Designing a minibinder against a GOLD domain-containing protein from Verrucomicrobiae

Target sequence: MKAAVPNSNRLRLARITVCMSLLLVSGWFVRATLNEALSIAFEIAAPYVEKEKFEVREDNWSGEIPAGESKLVRHQLFRGNEYWFWLASSFDTAIVRVEIFDKEGNPAGVESFAEKNKAGVRLLPQKTGIYFIRVTVKAEKKESSDILDWGLVYGYR

Starting binder: QEEEEEEEEEGLSPKERRMLRFFRRMAPHIFSIRFSEPMDDPEERAFFEELAERYGVRIEYPQ

A model of the two together, with the target as the first chain:
Amino acid sequence: MKAAVPNSNRLRLARITVCMSLLLVSGWFVRATLNEALSIAFEIAAPYVEKEKFEVREDNWSGEIPAGESKLVRHQLFRGNEYWFWLASSFDTAIVRVEIFDKEGNPAGVESFAEKNKAGVRLLPQKTGIYFIRVTVKAEKKESSDILDWGLVYGYR
Amino acid sequence: QEEEEEEEEEGLSPKERRMLRFFRRMAPHIFSIRFSEPMDDPEERAFFEELAERYGVRIEYPQ
Repeated sequence: MKAAVPNSNRLRLARITVCMSLLLVSGWFVRATLNEALSIAFEIAAPYVEKEKFEVREDNWSGEIPAGESKLVRHQLFRGNEYWFWLASSFDTAIVRVEIFDKEGNPAGVESFAEKNKAGVRLLPQKTGIYFIRVTVKAEKKESSDILDWGLVYGYR
Repeated sequence: QEEEEEEEEEGLSPKERRMLRFFRRMAPHIFSIRFSEPMDDPEERAFFEELAERYGVRIEYPQ
């Protein structure tokens, strides 16, 4: 004669399992959303690594910015390296721009592209020193007050 | 207006003039600057911070 497990215990266990699964998925989704822009920036970098022998650096930046505003990243770069910076937003409706300036505020990028929520800029530093990378994220809707995410990755060869 | 800018620059070192011109050019288009590394020279840092406050630009230092 087997003692049956009470139905209330089995139902309680199933609810705990579902709740824990929902928490894990929700936590994963939140983390994926916070890092999704970086993931897309790394995707942009992939052909440069695979086909152009660029090495992606460990330093990267991400955040949120009001639509239409810009932020600078101040970073030291070295003469003798060829750099690319890749910028993305996770929002398909974002329009991004990435630009590089030297320490005098002069444009320093030598090649760039921008396609909706993805952009890149190439730099061949004339001098070792501080450079400023300008991140701009706009919304397609001009009147948007959205807060948009962004991720910035770079590499060299 | 050009004369006032030249007078301000006369009292500054070459690095300070460069920082001032940088902020004049860039500040209308940004709200913050994220530093990947701190500035080594405390005098340069102090002047950079003074300009950032004057132009309403936030500086974000690394952890």

The structures and effects described here come from computation, so they are plausible predictions that no experiment has checked.

1. We begin with tyrosine in place of the binder's Phe22, and predicted affinity falls sharply. In the starting design, our template until something improves on it, this helix residue rests against the target's Leu72, Gly105 and Phe132. The variant cannot be placed reliably on the target, perhaps because that largely nonpolar patch has no room or partner for a hydroxyl.

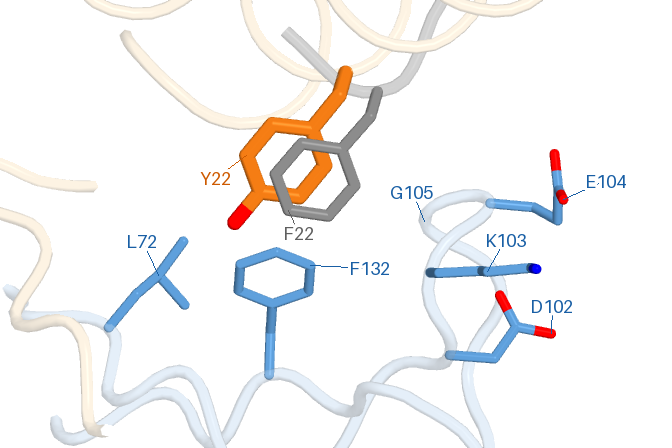
Tyrosine (orange) in place of Phe22 (gray), with target residues in blue, including Leu72, Gly105 and Phe132. In every panel, a dashed line is a polar contact in that particular model; the description keeps to bonds found in a majority of the models.

2. Next come leucine in place of Phe31, phenylalanine in place of Ile33 and lysine in place of Glu60. Computed binding goes far down, leaving no dependable bound structure. Loop residue Phe31 lay along the target around Ser70, strand residue Ile33 met Leu72 and Phe132, and Glu60 paired with the target's Lys71. Charge repulsion there is one possible cause among several.

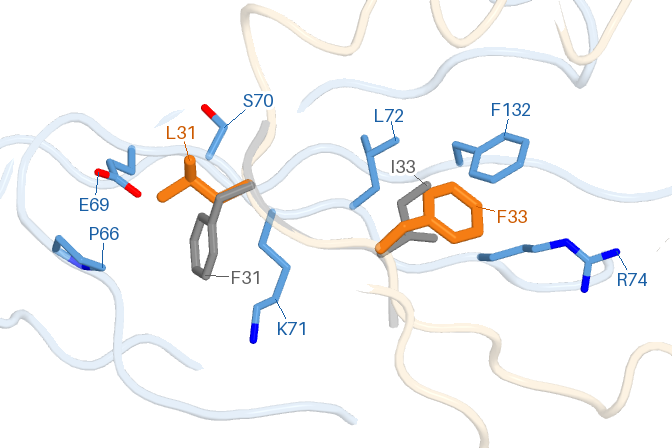
Leucine at 31 and phenylalanine at 33, overlaid on the template's pose near target Ser70, Leu72 and Phe132.

3. Tyrosine in place of Glu60, alone, is expected to hurt badly. The binding arrangement becomes uncertain. A neutral ring cannot reproduce the salt bridge from the binder's second strand to the target's Lys71, which suggests that this charge pair matters.

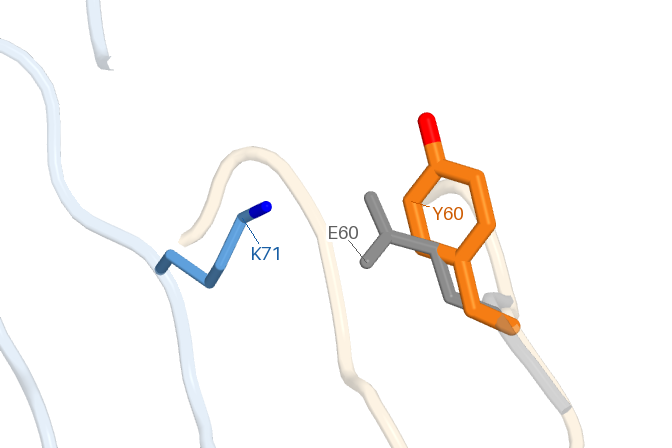
Tyrosine in place of Glu60, superimposed on the template's pose beside target Lys71.

4. With glutamine in place of Arg18, asparagine in place of Met26 and valine in place of Phe48, the modelled interaction gets much weaker. These helix residues touched the target at Lys103 and Glu104; Leu72, Phe101 and Arg134; and Phe132, respectively. No trustworthy complex emerges. Lost hydrophobic cover may be responsible, but we cannot separate the mutations.

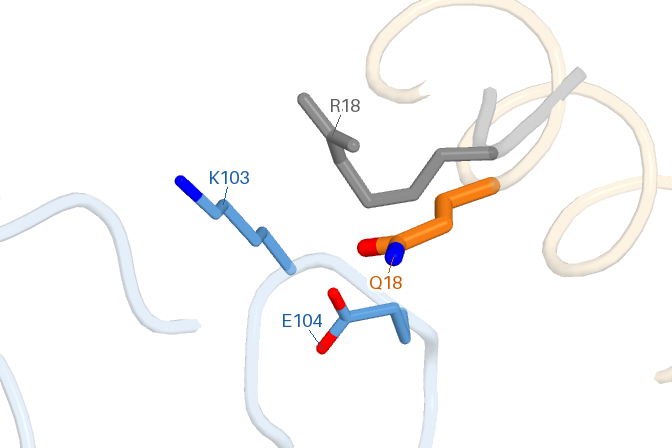
Glutamine in place of Arg18, set on the template's pose near target Lys103 and Glu104.

5. Now we put tyrosine in place of Phe35, and predicted affinity drops steeply. The phenylalanine, on the binder's first strand, lay against the target's Arg74. Tyrosine could ordinarily do likewise, so the contacts do not explain why the model loses its hold on the complex.

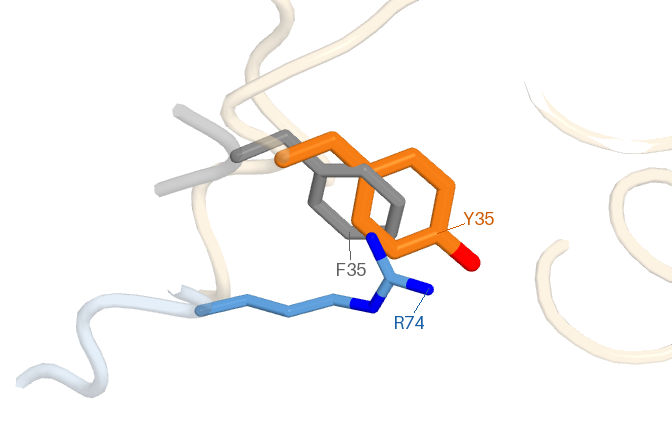
Tyrosine in place of Phe35, overlaid on the template's pose beside target Arg74.

6. Lysine in place of Arg25, with valine in place of Ser36, sends computed binding far down. Arg25 hydrogen-bonded to the target's Glu104–Asn106 loop, and Ser36, just past the binder's first strand, to Arg74 and His75. Valine lacks serine's hydroxyl, a possible liability, though this variant has no reliable structure to check.

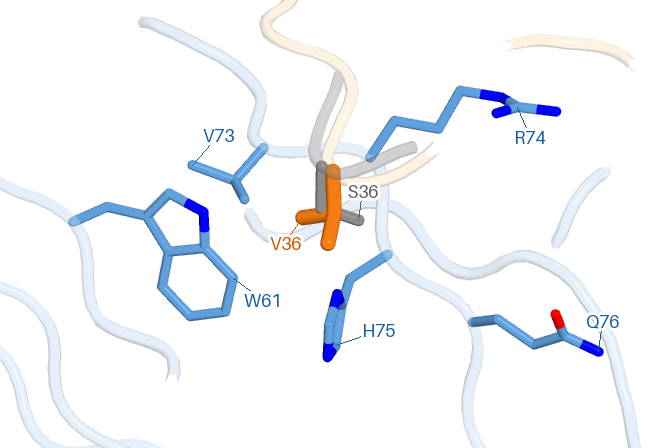
Valine in place of Ser36, superimposed on the template's pose near target Trp61, Arg74 and His75.

7. Serine in place of Arg18 is expected to help. The arginine held its positive charge close to the target's Lys103, and the small, neutral serine probably relieves that repulsion while still touching Glu104. The binder's Phe22 also reaches Glu104, although Phe31 loses some contact. This variant becomes the template.

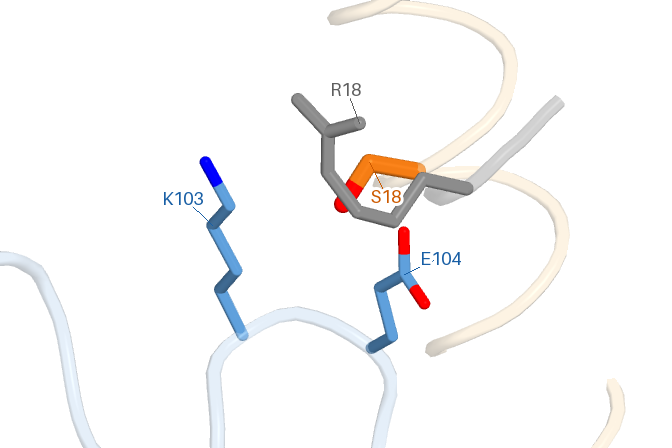
Serine in place of Arg18, beside target Lys103 and Glu104.

8. We try tyrosine in place of Ser18 and glycine in place of Arg21, and the modelled interaction weakens greatly. Both sat by the target's Glu104, Arg21 only grazing it. The ring may crowd that loop, or glycine may loosen the binder's helix; with the placement unresolved, we cannot tell.

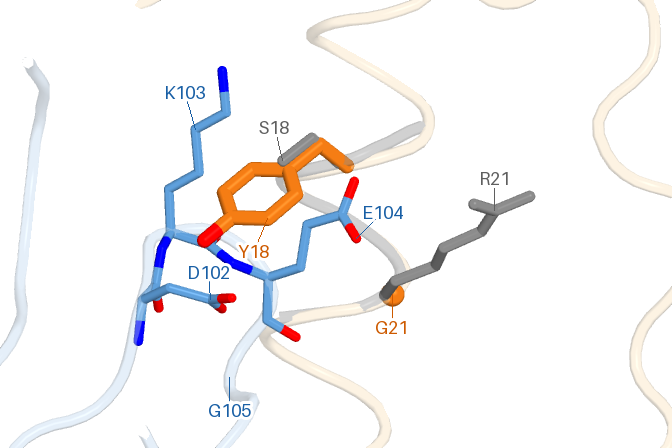
Tyrosine at 18 and glycine at 21, overlaid on the template's pose near target Lys103 and Glu104.

9. Predicted affinity falls a long way with serine in place of Phe22. The ring covered the target's Leu72, Glu104, Gly105 and Phe132, and without it no convincing complex forms. Serine is presumably too small and polar to cover this patch.

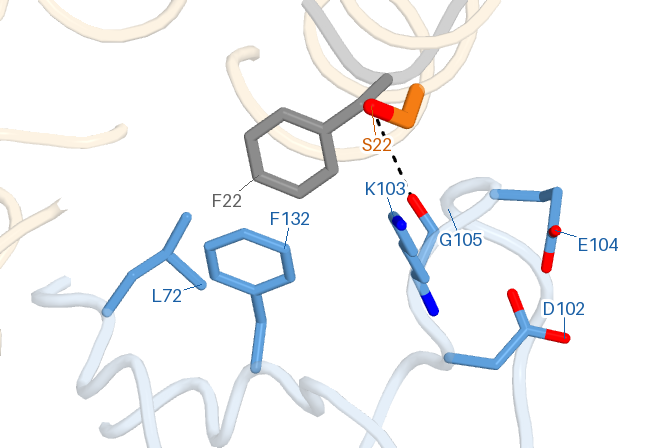
Serine in place of Phe22, with target Leu72, Glu104, Gly105 and Phe132.

10. Alanine in place of Ser18, together with isoleucine in place of Glu60, is expected to hurt severely. Serine touched the target's Glu104, and glutamate paired with Lys71. The variant removes both a hydroxyl and a charge, and its position on the target is too uncertain to show which matters.

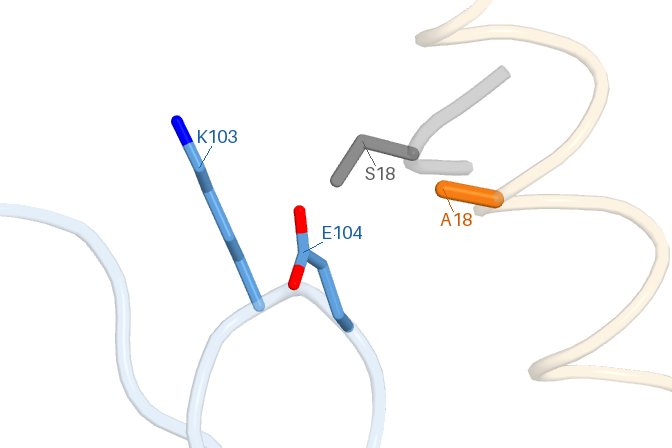
Alanine in place of Ser18, near target Lys103 and Glu104.

11. Here is isoleucine in place of Glu60 by itself. Computed binding again goes far down, with no settled arrangement, so this mutation is enough to account for the previous result. Like tyrosine, isoleucine offers the target's Lys71 no opposite charge.

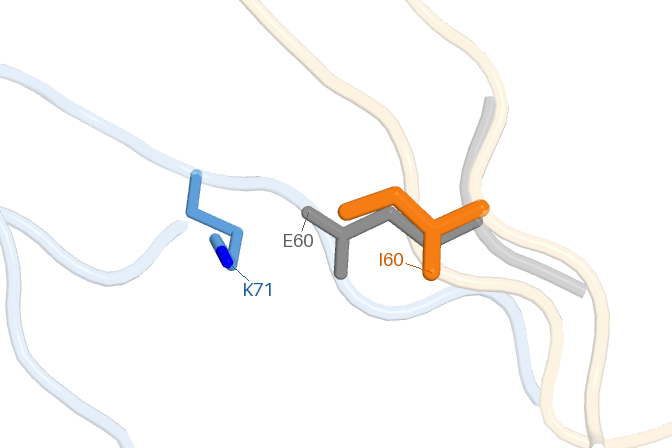
Isoleucine in place of Glu60, beside target Lys71.

12. This variant has glutamate in place of Lys15, methionine in place of Phe22 and tyrosine in place of His29. The modelled interaction gets much stronger. Lys15 had no consistent partner, whereas Glu15 forms a salt bridge with the target's Lys103. Met22 gives up Leu72 but lies along Lys103, Glu104, Gly105 and Phe132, its backbone hydrogen-bonding to that of Glu104. The binder's Ser18 also gains a hydrogen bond to Glu104, while Tyr29, like the histidine, only brushes the target. All three mutations enter the template, their individual shares unresolved.

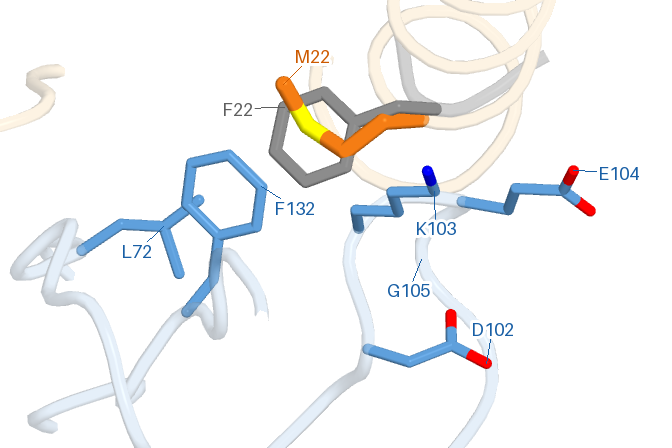
Methionine in place of Phe22, among target Leu72, Lys103, Glu104, Gly105 and Phe132.

13. Going back to phenylalanine in place of Met22, predicted affinity falls heavily. The ring regains the target's Leu72, but the backbone bond to Glu104 disappears, as do the binder's Ser18 bond to Glu104 and Met26 contact with Leu72. This isolates methionine as valuable in this template, probably because its flexible chain lets the helix settle against the target's loop.

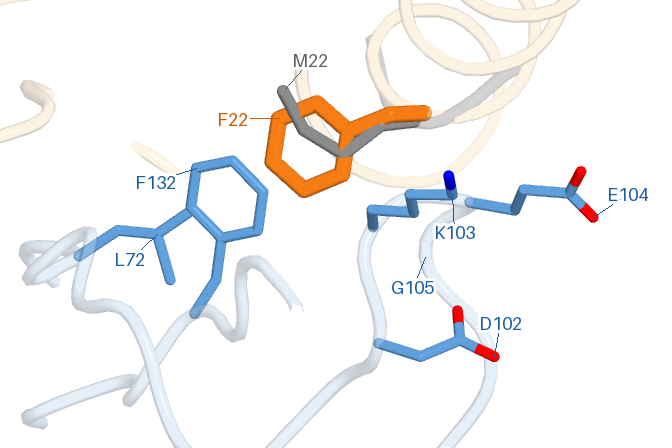
Phenylalanine in place of Met22, with target Leu72, Glu104, Gly105 and Phe132.

14. Valine in place of Ile30 and tyrosine in place of Arg34 leave computed binding about level. The shorter loop residue keeps the target's Leu72 but loses Ser70. Tyr34 trades contacts with Ser62 and Trp150 for Trp61, removes a positive charge near Lys71, and preserves the backbone bonds to Leu72 and Arg74. Gains and losses may cancel, and the template stays.

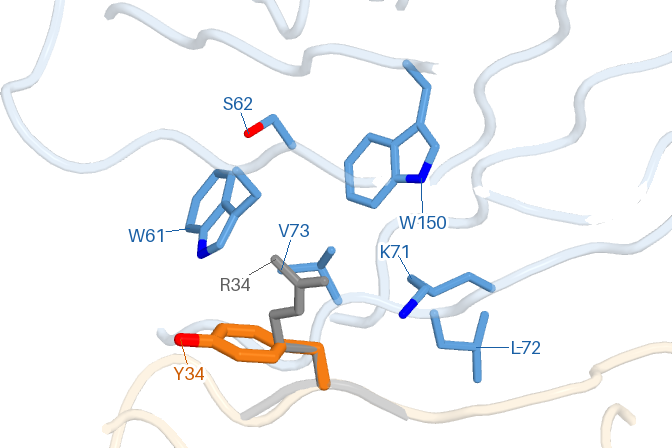
Tyrosine in place of Arg34, near target Trp61, Ser62, Lys71 and Trp150.

15. With lysine in place of Arg25 and serine in place of Phe31, predicted affinity rises. Lys25 keeps arginine's hydrogen bonds to the target's Glu104 backbone and Asn106. Ser31 gives up the ring's contacts from Ile65 to Lys71, but retains the backbone pairing with Ser70 and adds hydrogen bonds to Glu69 and the Ser70 backbone. That polar edge seems to suit a hydroxyl, though neither mutation is tested alone. Both join the template.

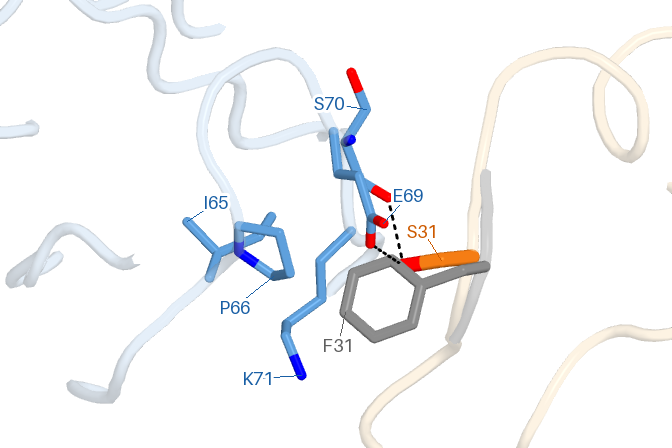
Serine in place of Phe31, beside target Ile65, Glu69, Ser70 and Lys71.

16. We combine lysine in place of Ser18, valine in place of Ile30 and phenylalanine in place of Ser36. Computed binding plunges, and no credible complex remains. The serines hydrogen-bonded to the target's Glu104 and His75, respectively, and Ile30 touched Ser70 and Leu72. Since valine was tolerated earlier, suspicion falls on renewed positive charge near Lys103 or a bulky ring against His75.

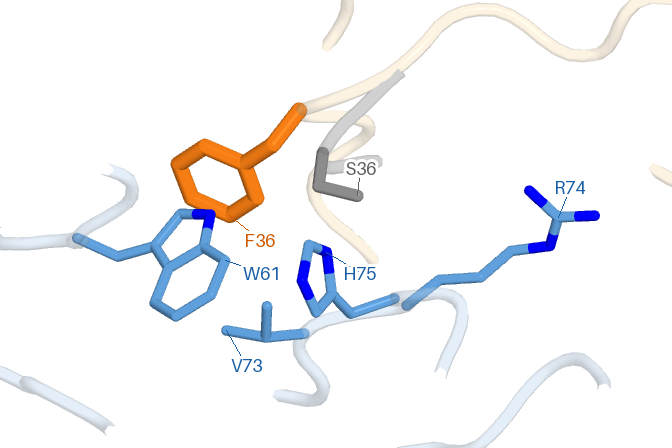
Phenylalanine in place of Ser36, overlaid on the template's pose near target Trp61, Arg74 and His75.

17. Isoleucine in place of Arg34, leucine in place of Phe35 and threonine in place of Ser36 leave the modelled interaction essentially unchanged. Ile34 loses the bond to the target's Ser62 but meets Val73 and Trp150, Leu35 still touches Arg74, and Thr36 preserves serine's hydrogen bonds. The binder's Ile33 and Phe48 slip off Phe132, yet the backbone pairing survives, which may explain the tolerance. We keep the template.

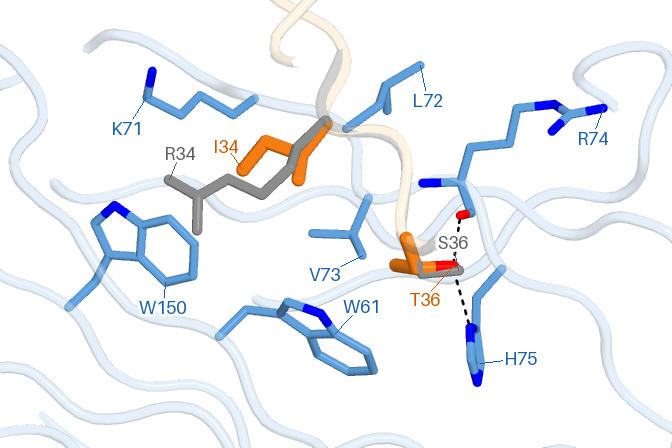
Isoleucine at 34 and threonine at 36, with target Trp61, Val73, Arg74, His75 and Trp150.

18. Alanine in place of Ile30, with threonine in place of Ser36, is expected to hurt. Thr36 again retains serine's contacts, while Ala30 keeps the target's Leu72 but loses Ser70. Farther away, the binder's Ser18 exchanges its contacts with Glu104 and Lys103 for a bond to the Lys103 backbone. Alanine's small size is the likelier cause, though it is not isolated.

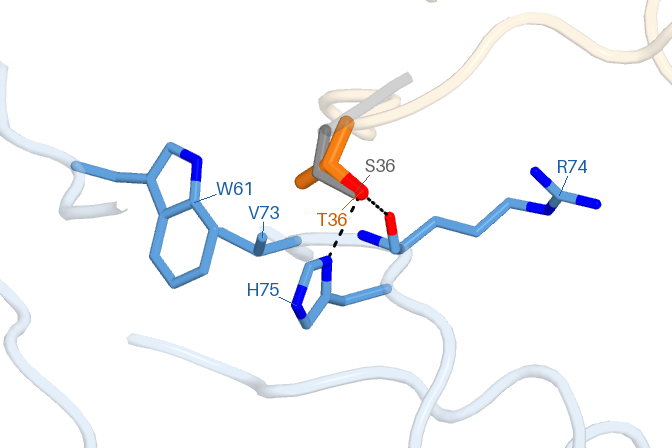
Threonine in place of Ser36, beside target Trp61, Arg74 and His75.

19. Phenylalanine in place of Met22 and proline in place of Met26 make predicted affinity fall sharply. Phe22 moves away from the target's Glu104 and Gly105 toward Leu72 and Phe101, which Met26 used to cover. Pro26 has no lasting contact and may distort the helix. The binder's Glu15 finds Arg74 while Ser18 leaves the target's loop, suggesting that the helix has shifted.

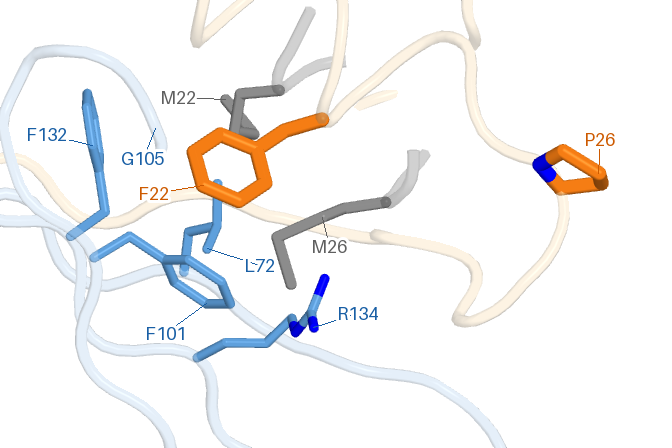
Phenylalanine at 22 and proline at 26, with the template overlaid on the new pose near target Leu72, Phe101 and Phe132.

The best design overall is variant 15, with a confidently modelled interface and predicted binding far above the start. It carries Glu15, Ser18, Met22, Lys25, Tyr29 and Ser31.

Final binder: QEEEEEEEEEGLSPEERSMLRMFRKMAPYISSIRFSEPMDDPEERAFFEELAERYGVRIEYPQ

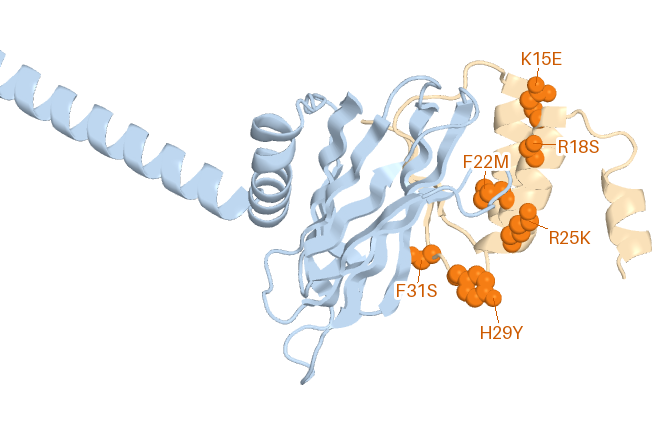
The final complex, with the target pale blue, the binder pale orange and side chains that differ from the start as orange spheres.

So what does this target want? The predictions favor a binder whose backbone, from 31 to 36, pairs with the target's Ser70, Leu72 and Arg74. Hydroxyl side chains suit both ends: serine at 31 for Glu69, and serine or possibly threonine at 36 for His75. Position 34 appears permissive, and 35 takes phenylalanine or, in combination, leucine.

The modelled hydrophobic center sets the binder's Met22, Met26, Ile30, Ile33 and Phe48 over the target's Leu72, Phe101 and Phe132, with the clearest preference being methionine at 22. Facing the target's Lys103–Asn106 loop, the predictions favor small, neutral serine at 18 and lysine or arginine at 25, with Arg21 forming a salt bridge to Glu104. Glu15 belongs to the best design, although its bridge to Lys103 is not evident in the final model. Glutamate at 60, opposite the target's Lys71, is strongly favored.

The predictions argue against losing that acid, putting positive charge at 18, using a ring or serine at 22, or placing tyrosine at 35. More tentatively, because these mutations came only in combinations, they discourage asparagine or proline at 26, alanine at 30, and side chains without a hydroxyl at 36.